# Fitting a nanobody to an SRCR domain

The surface this nanobody covers, on an SRCR domain-containing protein from Capitella teleta, consists of two short stretches of strand with largely hydrophobic side chains, a loop carrying a tyrosine, and a patch of aspartates.

Target sequence: MGGYVKVYYQGSYHTVCDDDWDDNDARVVCRNLGFSDGVAVCCAAYGSGYEAILLDNVRCTGSEANLAHCAHNGVYNENCSHSEDAGVLCY

Starting nanobody: QVKLQESGGGLVQPGGSLRLSCASSVPVSDLVYVGWYRQAPGKQRELVAGILYNGILLYADSVKGRFTISRDDAKNTVFLQMNSLTTEDTAVYYCNALLRVGKVSRFYWGQGTQVTVSS

Predicted starting complex, target first:
């Protein structure tokens, strides 16, 4: 239903920064999980992760198969803290 | 800052009905999501029902067909109508809301209202 976003990359899970995080991004995450759509949640509202932060400024159109196909600043190219972990509310 | 106040809990016999209210200090039309959650002794808090800003309704399987969530924008209140109650429905019921202003998101919780279903 909802929680902070975790992305599997090179053998471990990572978090995503909430800069530019919007409902198009949430839709991609939620559809990949088998839901119809999603609402973006910023600011570690679902709590902070402890994993390394992988992505920043994710800019999905909303139709991508997964987050890896969305535009972003490049893996590990971020200046965030876990107080900025992105989340989703799927429905 | 959003303040949520639950009311309508109490003691009811199996098969009975209760209506819970969640009054909001801000217009409910400004909330992205309002949900009812419950926690029974020794159990984890679980979603019961939710209503999204776009009118989509969510229900846990255990309450589907028995419970109805609704929203009254004029009263700034979200309701949970609970019918055909069983002892399995005994719990503290919490109202939860998501406010999103610009890019900032925050959840708010009420203090809870006790529902006890007992013969």
């Amino acid at each position: 239903m909802g929680g902070y976003v975790k992305v599997y990359y090179q053998g471990s899970y990572h978090t995503v920064c909430d800069d530019d995080w919007d409902d198009n991004d949430a839709r991609v995450v939620c559809r990949n999980l088998g839901f119809s759509d999603g609402v973006a949640v910023c600011c570690a509202a679902y709590g902070s992760g402890y994993e390394a932060i992988l992505l920043d400024n994710v800019r999905c159109t909303g139709s991508e198969a997964n987050l890896a196909h969305c535009a972003h600043n490049g893996v590990y190219n971020e200046n965030c803290s876990h107080s900025e972990d992105a989340g989703v509310l799927c429905y | 800052q959003v303040k949520l106040q639950e009311s309508g809990g109490g003691l009811v016999q199996p098969g009975g009905s209760l209506r819970l209210s969640c009054a909001s200090s801000v217009p409910v039309s400004d909330l992205v999501y309002v949900g009812w959650y419950r926690q029974a002794p020794g159990k984890q808090r679980e979603l019961v029902a939710g209503i999204l800003y776009n009118g989509i309704l969510l229900y846990a399987d255990s309450v589907k067909g028995r419970f109805t969530i609704s929203r009254d924008d004029a009263k700034n209140t979200v309701f949970l109508q609970m019918n055909s109650l069983t002892t399995e429905d005994t719990a503290v019921y919490y109202c939860n809301a998501l406010l999103r202003v610009g890019k900032v998101s925050r959840f708010y919780w009420g203090q809870g209202t006790q529902v006890t279903v007992s013969s």

Numbering runs sequentially along each chain and follows no antibody scheme. All structures and binding effects here come from computation, not from measurement.

At the start, the binder's CDR1 rests on target V39 and L89, and CDR2 gathers around target Y91. CDR3 runs along target A40 to C42 and reaches both the aspartates and Y46. Each candidate is made from, and compared with, the best design so far, which I call the template.

## The CDR2 cluster and the reach of CDR3

The first candidate carries I56N and F107Y. Binder I56 lies against target Y91, and F107 against target A45 and Y46. If the binder takes on both changes, its engagement will likely be severely impaired. No reliable pose emerges. Adding polarity at two hydrophobic contacts may be the cost, though their shares cannot be separated.

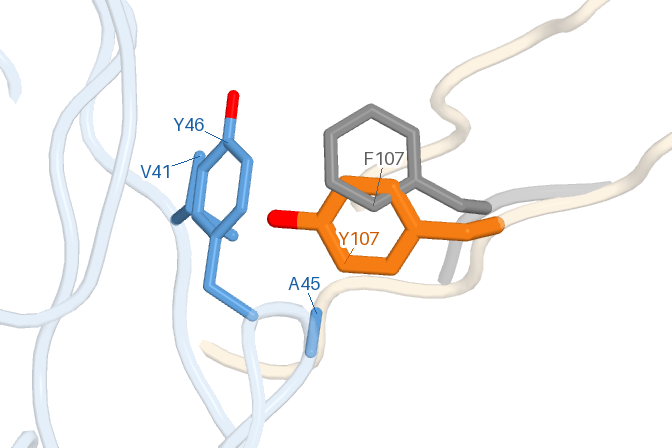
F107Y, overlaid on the template's pose, with the old side chain gray, the new one orange, and target V41, A45 and Y46 blue. Only one of the repeated predictions is pictured each time, with dashes for its possible hydrogen bonds; only those that persist from model to model count as bonds in the text.

Next come R100G and S105Q. R100 forms a salt bridge with target D23 and a hydrogen bond to the A40 backbone, while S105 touches target V41 and C42 and bonds to the latter's backbone. The pair greatly weakens predicted binding, and the nanobody cannot be placed with confidence. Glycine gives up the charge pair, and glutamine may be too long to replace serine.

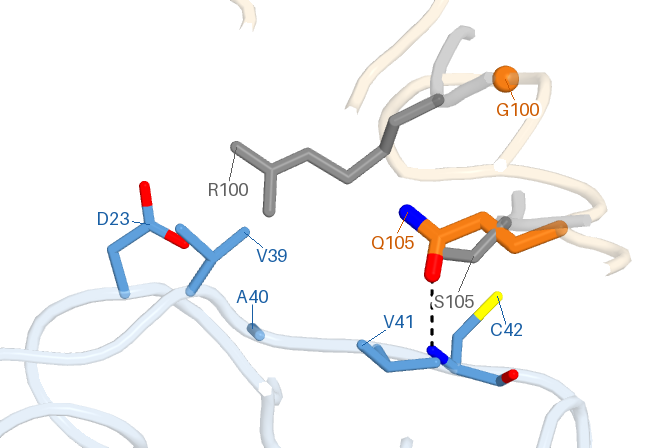
S105Q and R100G beside target D23 and V39 to C42.

L58I and L98H alter one leucine that contacts target M1 and Y91 and another that grazes target V39 and V41. With these changes, the modelled association seems to deteriorate sharply. Without a dependable pose, I can only suspect the altered branching or the polar ring beside two valines.

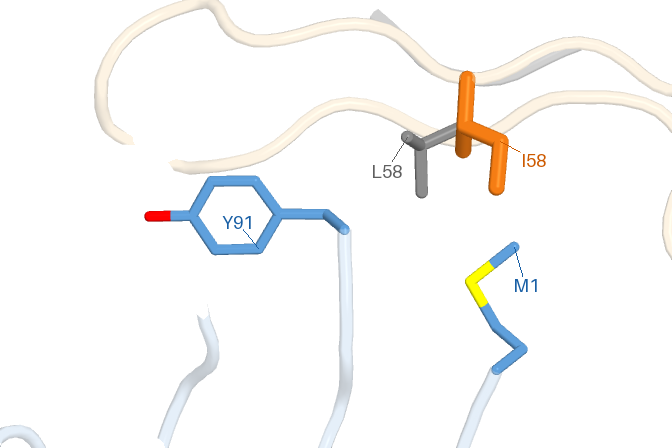
L58I, overlaid on the template's pose, near target M1 and Y91.

I56L, L58Y and L98T revisit those leucines along with the isoleucine on target Y91. If the binder adopts all three, engagement will likely be much poorer. The complex is too uncertain for contacts to explain why.

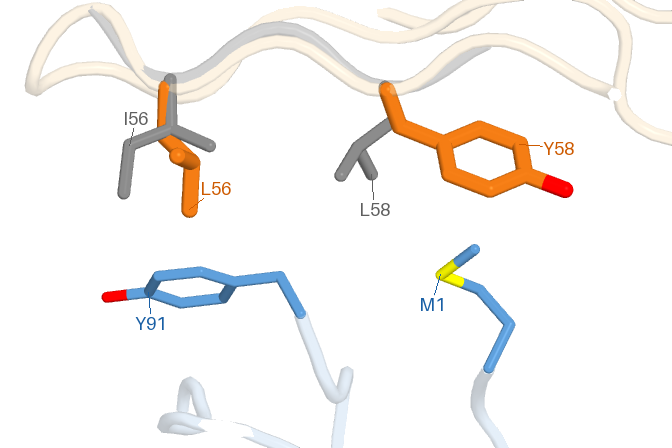
L58Y and I56L, overlaid on the template's pose, near target M1 and Y91.

I56D and R100Y replace the isoleucine on target Y91 and the arginine paired with target D23. Together they are predicted to weaken binding greatly, leaving no convincing pose. Adding an acid while removing a base plausibly suits this acidic target poorly.

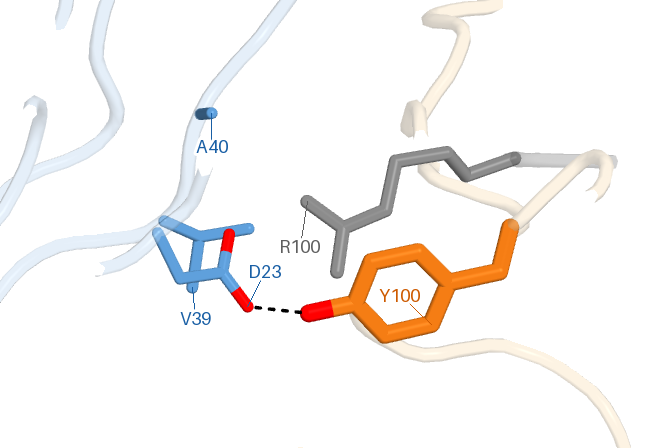
R100Y beside target D23, V39 and A40.

L52F and I56V change two CDR2 residues that both lean on target Y91. With this pair, the computed association seems to improve, and the candidate becomes the template. F52 reaches target L89 as well as Y91, while V56 keeps its contact. The ring probably covers more of the hydrophobic strand, although neither change is tested alone.

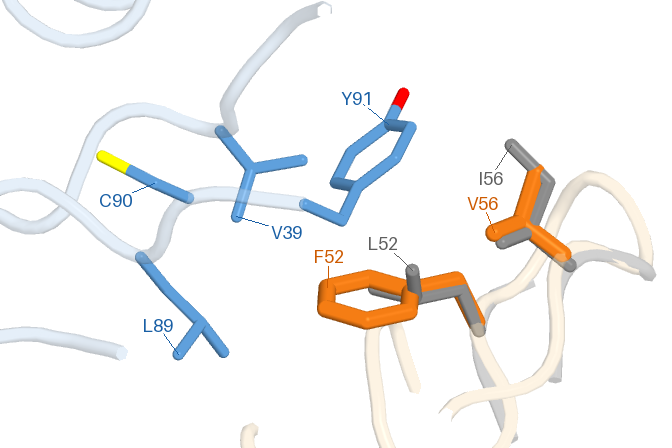
L52F and I56V against target V39, L89, C90 and Y91.

## The aspartate patch and the strand at target V39

K103V and F107Y replace the lysine that pairs with target D20 and the phenylalanine on target A45 and Y46. If the new template takes them on, engagement will likely suffer badly. No trustworthy pose results. The missing charge is one suspect, but so is F107Y, which has now appeared in two poor candidates.

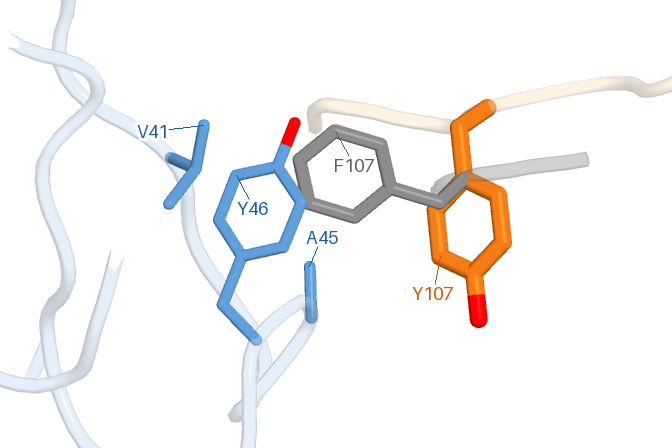
F107Y beside target V41, A45 and Y46.

V32Y and L98S involve the CDR1 valine resting on target V39 and the leucine at the edge of CDR3's contact. They weaken modelled binding considerably, and the placement becomes uncertain. Tyrosine may crowd a site sized for valine, while serine removes hydrophobic surface.

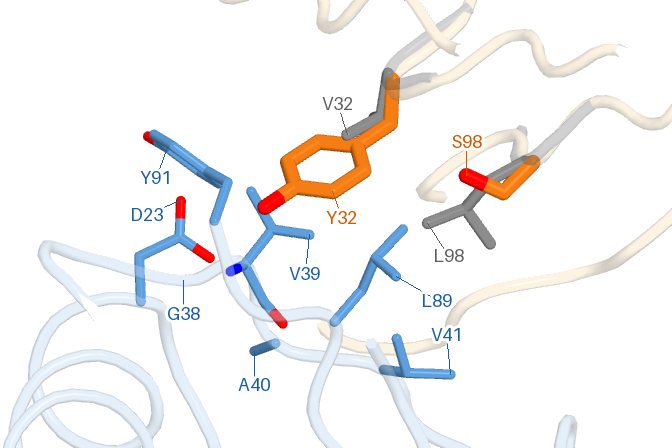
V32Y and L98S, overlaid on the template's pose, with target D23, G38 to V41, L89 and Y91.

V32Y returns with L98W and R100N, so the same two sites near target V39 change along with the partner of target D23. Here the predicted association seems to deteriorate steeply, again without a credible pose. Two bulky rings or the lost charge could be responsible.

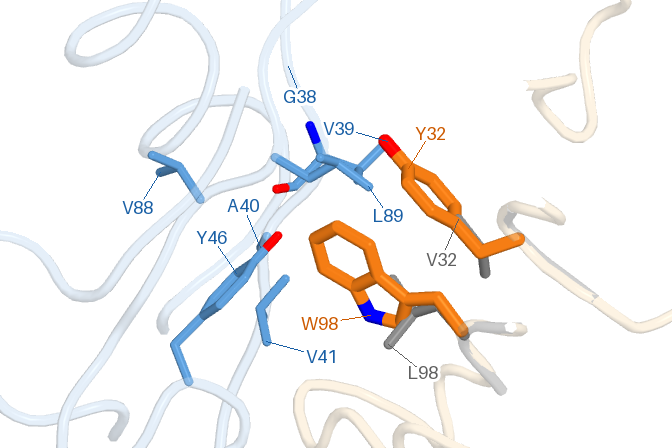
L98W and V32Y, overlaid on the template's pose, with target G38 to V41, Y46, V88 and L89.

## Around target Y46, L89 and Y91

L58N and F107A remove two hydrophobic side chains, one on target Y91 and the other on target A45 and Y46. If the binder takes on both, engagement will likely be enhanced, and this becomes the template.

The new residues only brush the target, but the pose shifts. Binder F52 gains target V39, binder L98 settles on V41, and binder N96 forms a hydrogen bond to Y46. In exchange, binder N54 loses its hydrogen bond to Y91, and R100 and S105 lose theirs to the backbone of A40 and C42, respectively. My reading is that shedding bulk lets the whole nanobody seat better.

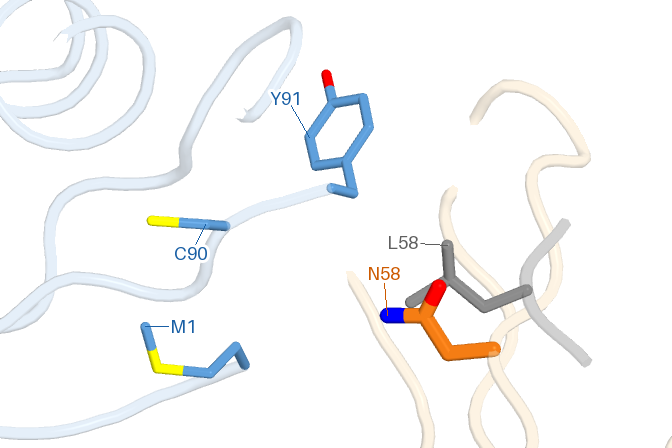
L58N near target M1, C90 and Y91.

Y33L and A107L change the tyrosine on target L89 and the alanine just reaching target A45. They strongly weaken computed binding. L33 still meets L89, and L107 contacts A45 and Y46, yet binder F52 leaves V39, V56 leaves Y91, and the N96 bond to Y46 disappears. Bulk at position 107 may prop the binder out of its new seat.

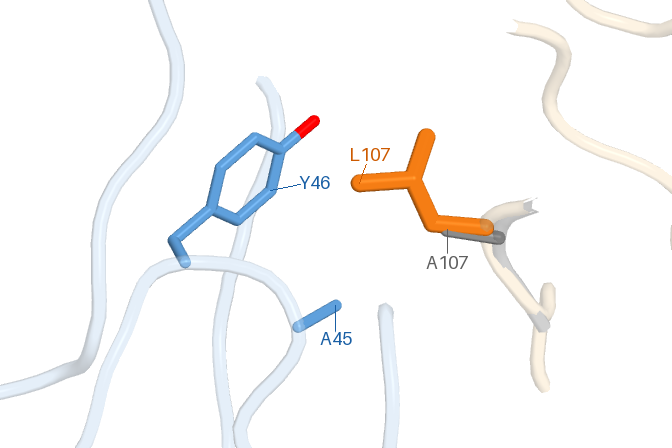
A107L against target A45 and Y46.

In the next candidate, Y33G, N54K and S105R come together. Y33 lies on target L89, N54 skims target Y91, and the S105 main chain now bonds to that of target A40 and C42. With these changes, the modelled association seems to deteriorate drastically, and no pose is secure. Losing the ring or forcing arginine beside the paired backbones could each contribute.

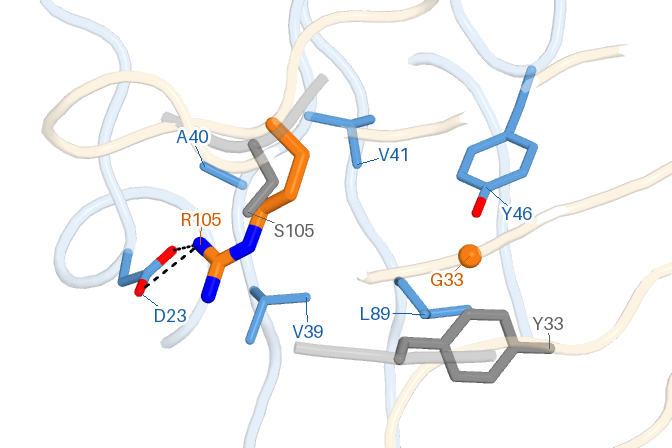
S105R and Y33G with target D23, V39 to V41, Y46 and L89.

F52L and R106I replace the ring spanning target V39, L89 and Y91 and an arginine lying on target C42. They greatly weaken predicted binding. L52 retains only Y91, and I106 hardly reaches C42. Binder V56 and V104 also lose target Y91 and W21, respectively. This supports a role for the ring without isolating it.

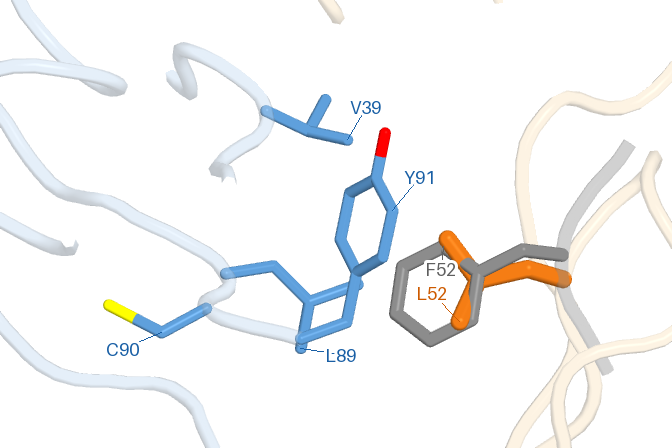
F52L against target V39, L89, C90 and Y91.

## CDR3 along target A40 to Y46

F52Y and V104I enlarge that same ring and a valine nestled against target W21, A40, V41 and C42. If the binder takes them on, engagement will likely be impaired, though less severely. Y52 adds a hydrogen bond to the target C90 backbone but loses V39, while I104 finds no new partner. The bond may not repay the lost packing, or isoleucine may fit too tightly.

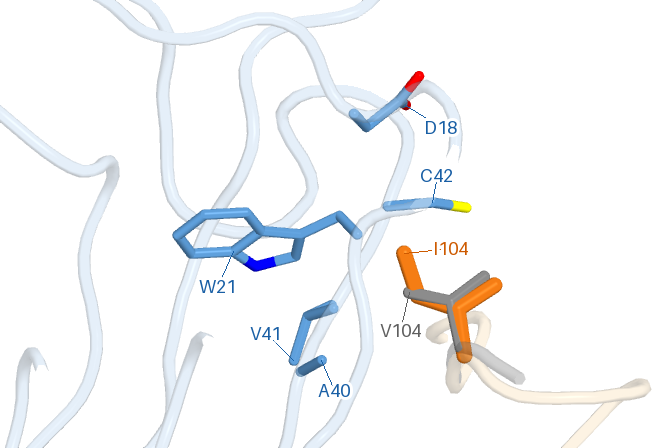
V104I among target D18, W21, A40, V41 and C42.

L99K, V104A and R106T all fall in CDR3. L99 has no consistent target contact, V104 occupies the site just described, and R106 lies on target C42. The trio strengthens predicted binding and is carried into the template.

K99 still has no steady partner, A104 keeps target A40 and C42, and T106 lightly touches C42, C43 and A45. Elsewhere, binder K103 regains its salt bridge with D20, and binder L98 gains Y46 as W109 loses it. Smaller side chains around S105 may help the loop settle, though the added lysine could also favor an acidic target.

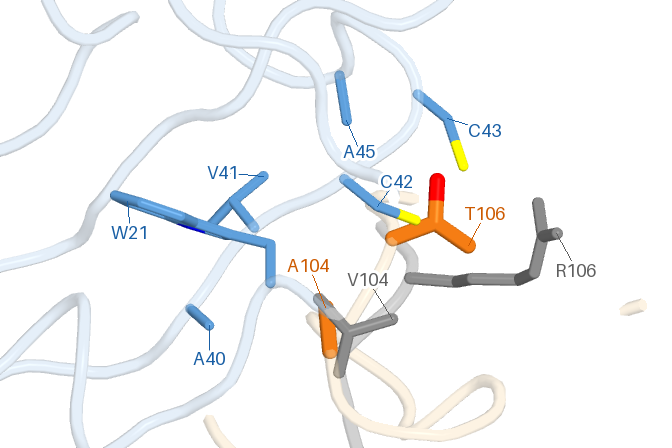
V104A and R106T with target W21, A40 to C43 and A45.

L98T and A107F alter two residues on target Y46, the leucine also touching target L89. With them, the computed association seems to deteriorate sharply. F107 contacts target V41, A45 and Y46, but T98 scarcely reaches L89. As in the A107L candidate, binder F52 loses V39 and N96 loses its bond to Y46, again suggesting that bulk at 107 disturbs the wider fit.

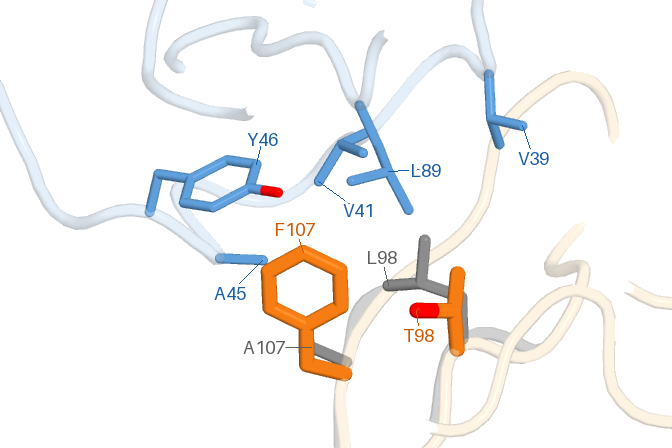
A107F and L98T with target V39, V41, A45, Y46 and L89.

## The whole interface

The best design carries L52F, I56V, L58N, L99K, V104A, R106T and F107A. It is predicted to bind far better than the starting nanobody, with a confidently modelled interface.

Final sequence: QVKLQESGGGLVQPGGSLRLSCASSVPVSDLVYVGWYRQAPGKQRELVAGIFYNGVLNYADSVKGRFTISRDDAKNTVFLQMNSLTTEDTAVYYCNALKRVGKASTAYWGQGTQVTVSS

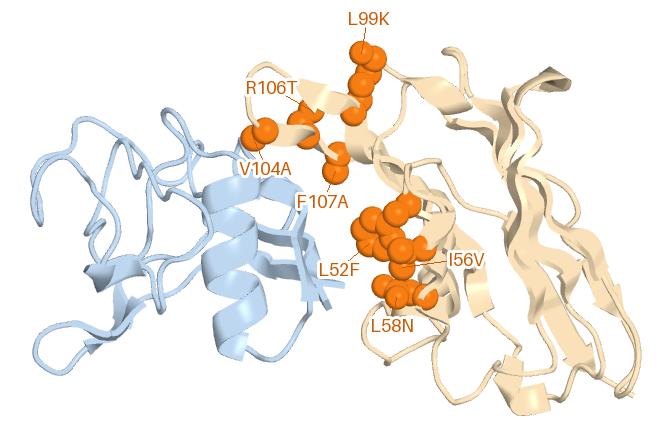
The final complex, with the target pale blue, the binder pale orange, and side chains that differ from the start as orange spheres.

The predictions favor hydrophobic cover over target V39, L89 and Y91. Phenylalanine at binder position 52 spans all three, supported by V32, Y33 and V56, while N54 bonds to Y91 in the final model. They also favor positive side chains at 100 and 103, facing target D23 and D20.

Along target A40 to Y46, the preferred binder residues are small: alanine at 104 and 107, and serine at 105, whose backbone pairs with the target's. Binder L98 and N96 hold target Y46 through packing and a hydrogen bond.

Since every candidate combines changes, the cautions about single positions remain inferences. The predictions argue against replacing the two basic residues, L98 or the CDR1 contacts, against leucine or tyrosine at 52, and against restoring bulk at 107, where extra local contacts come with losses elsewhere.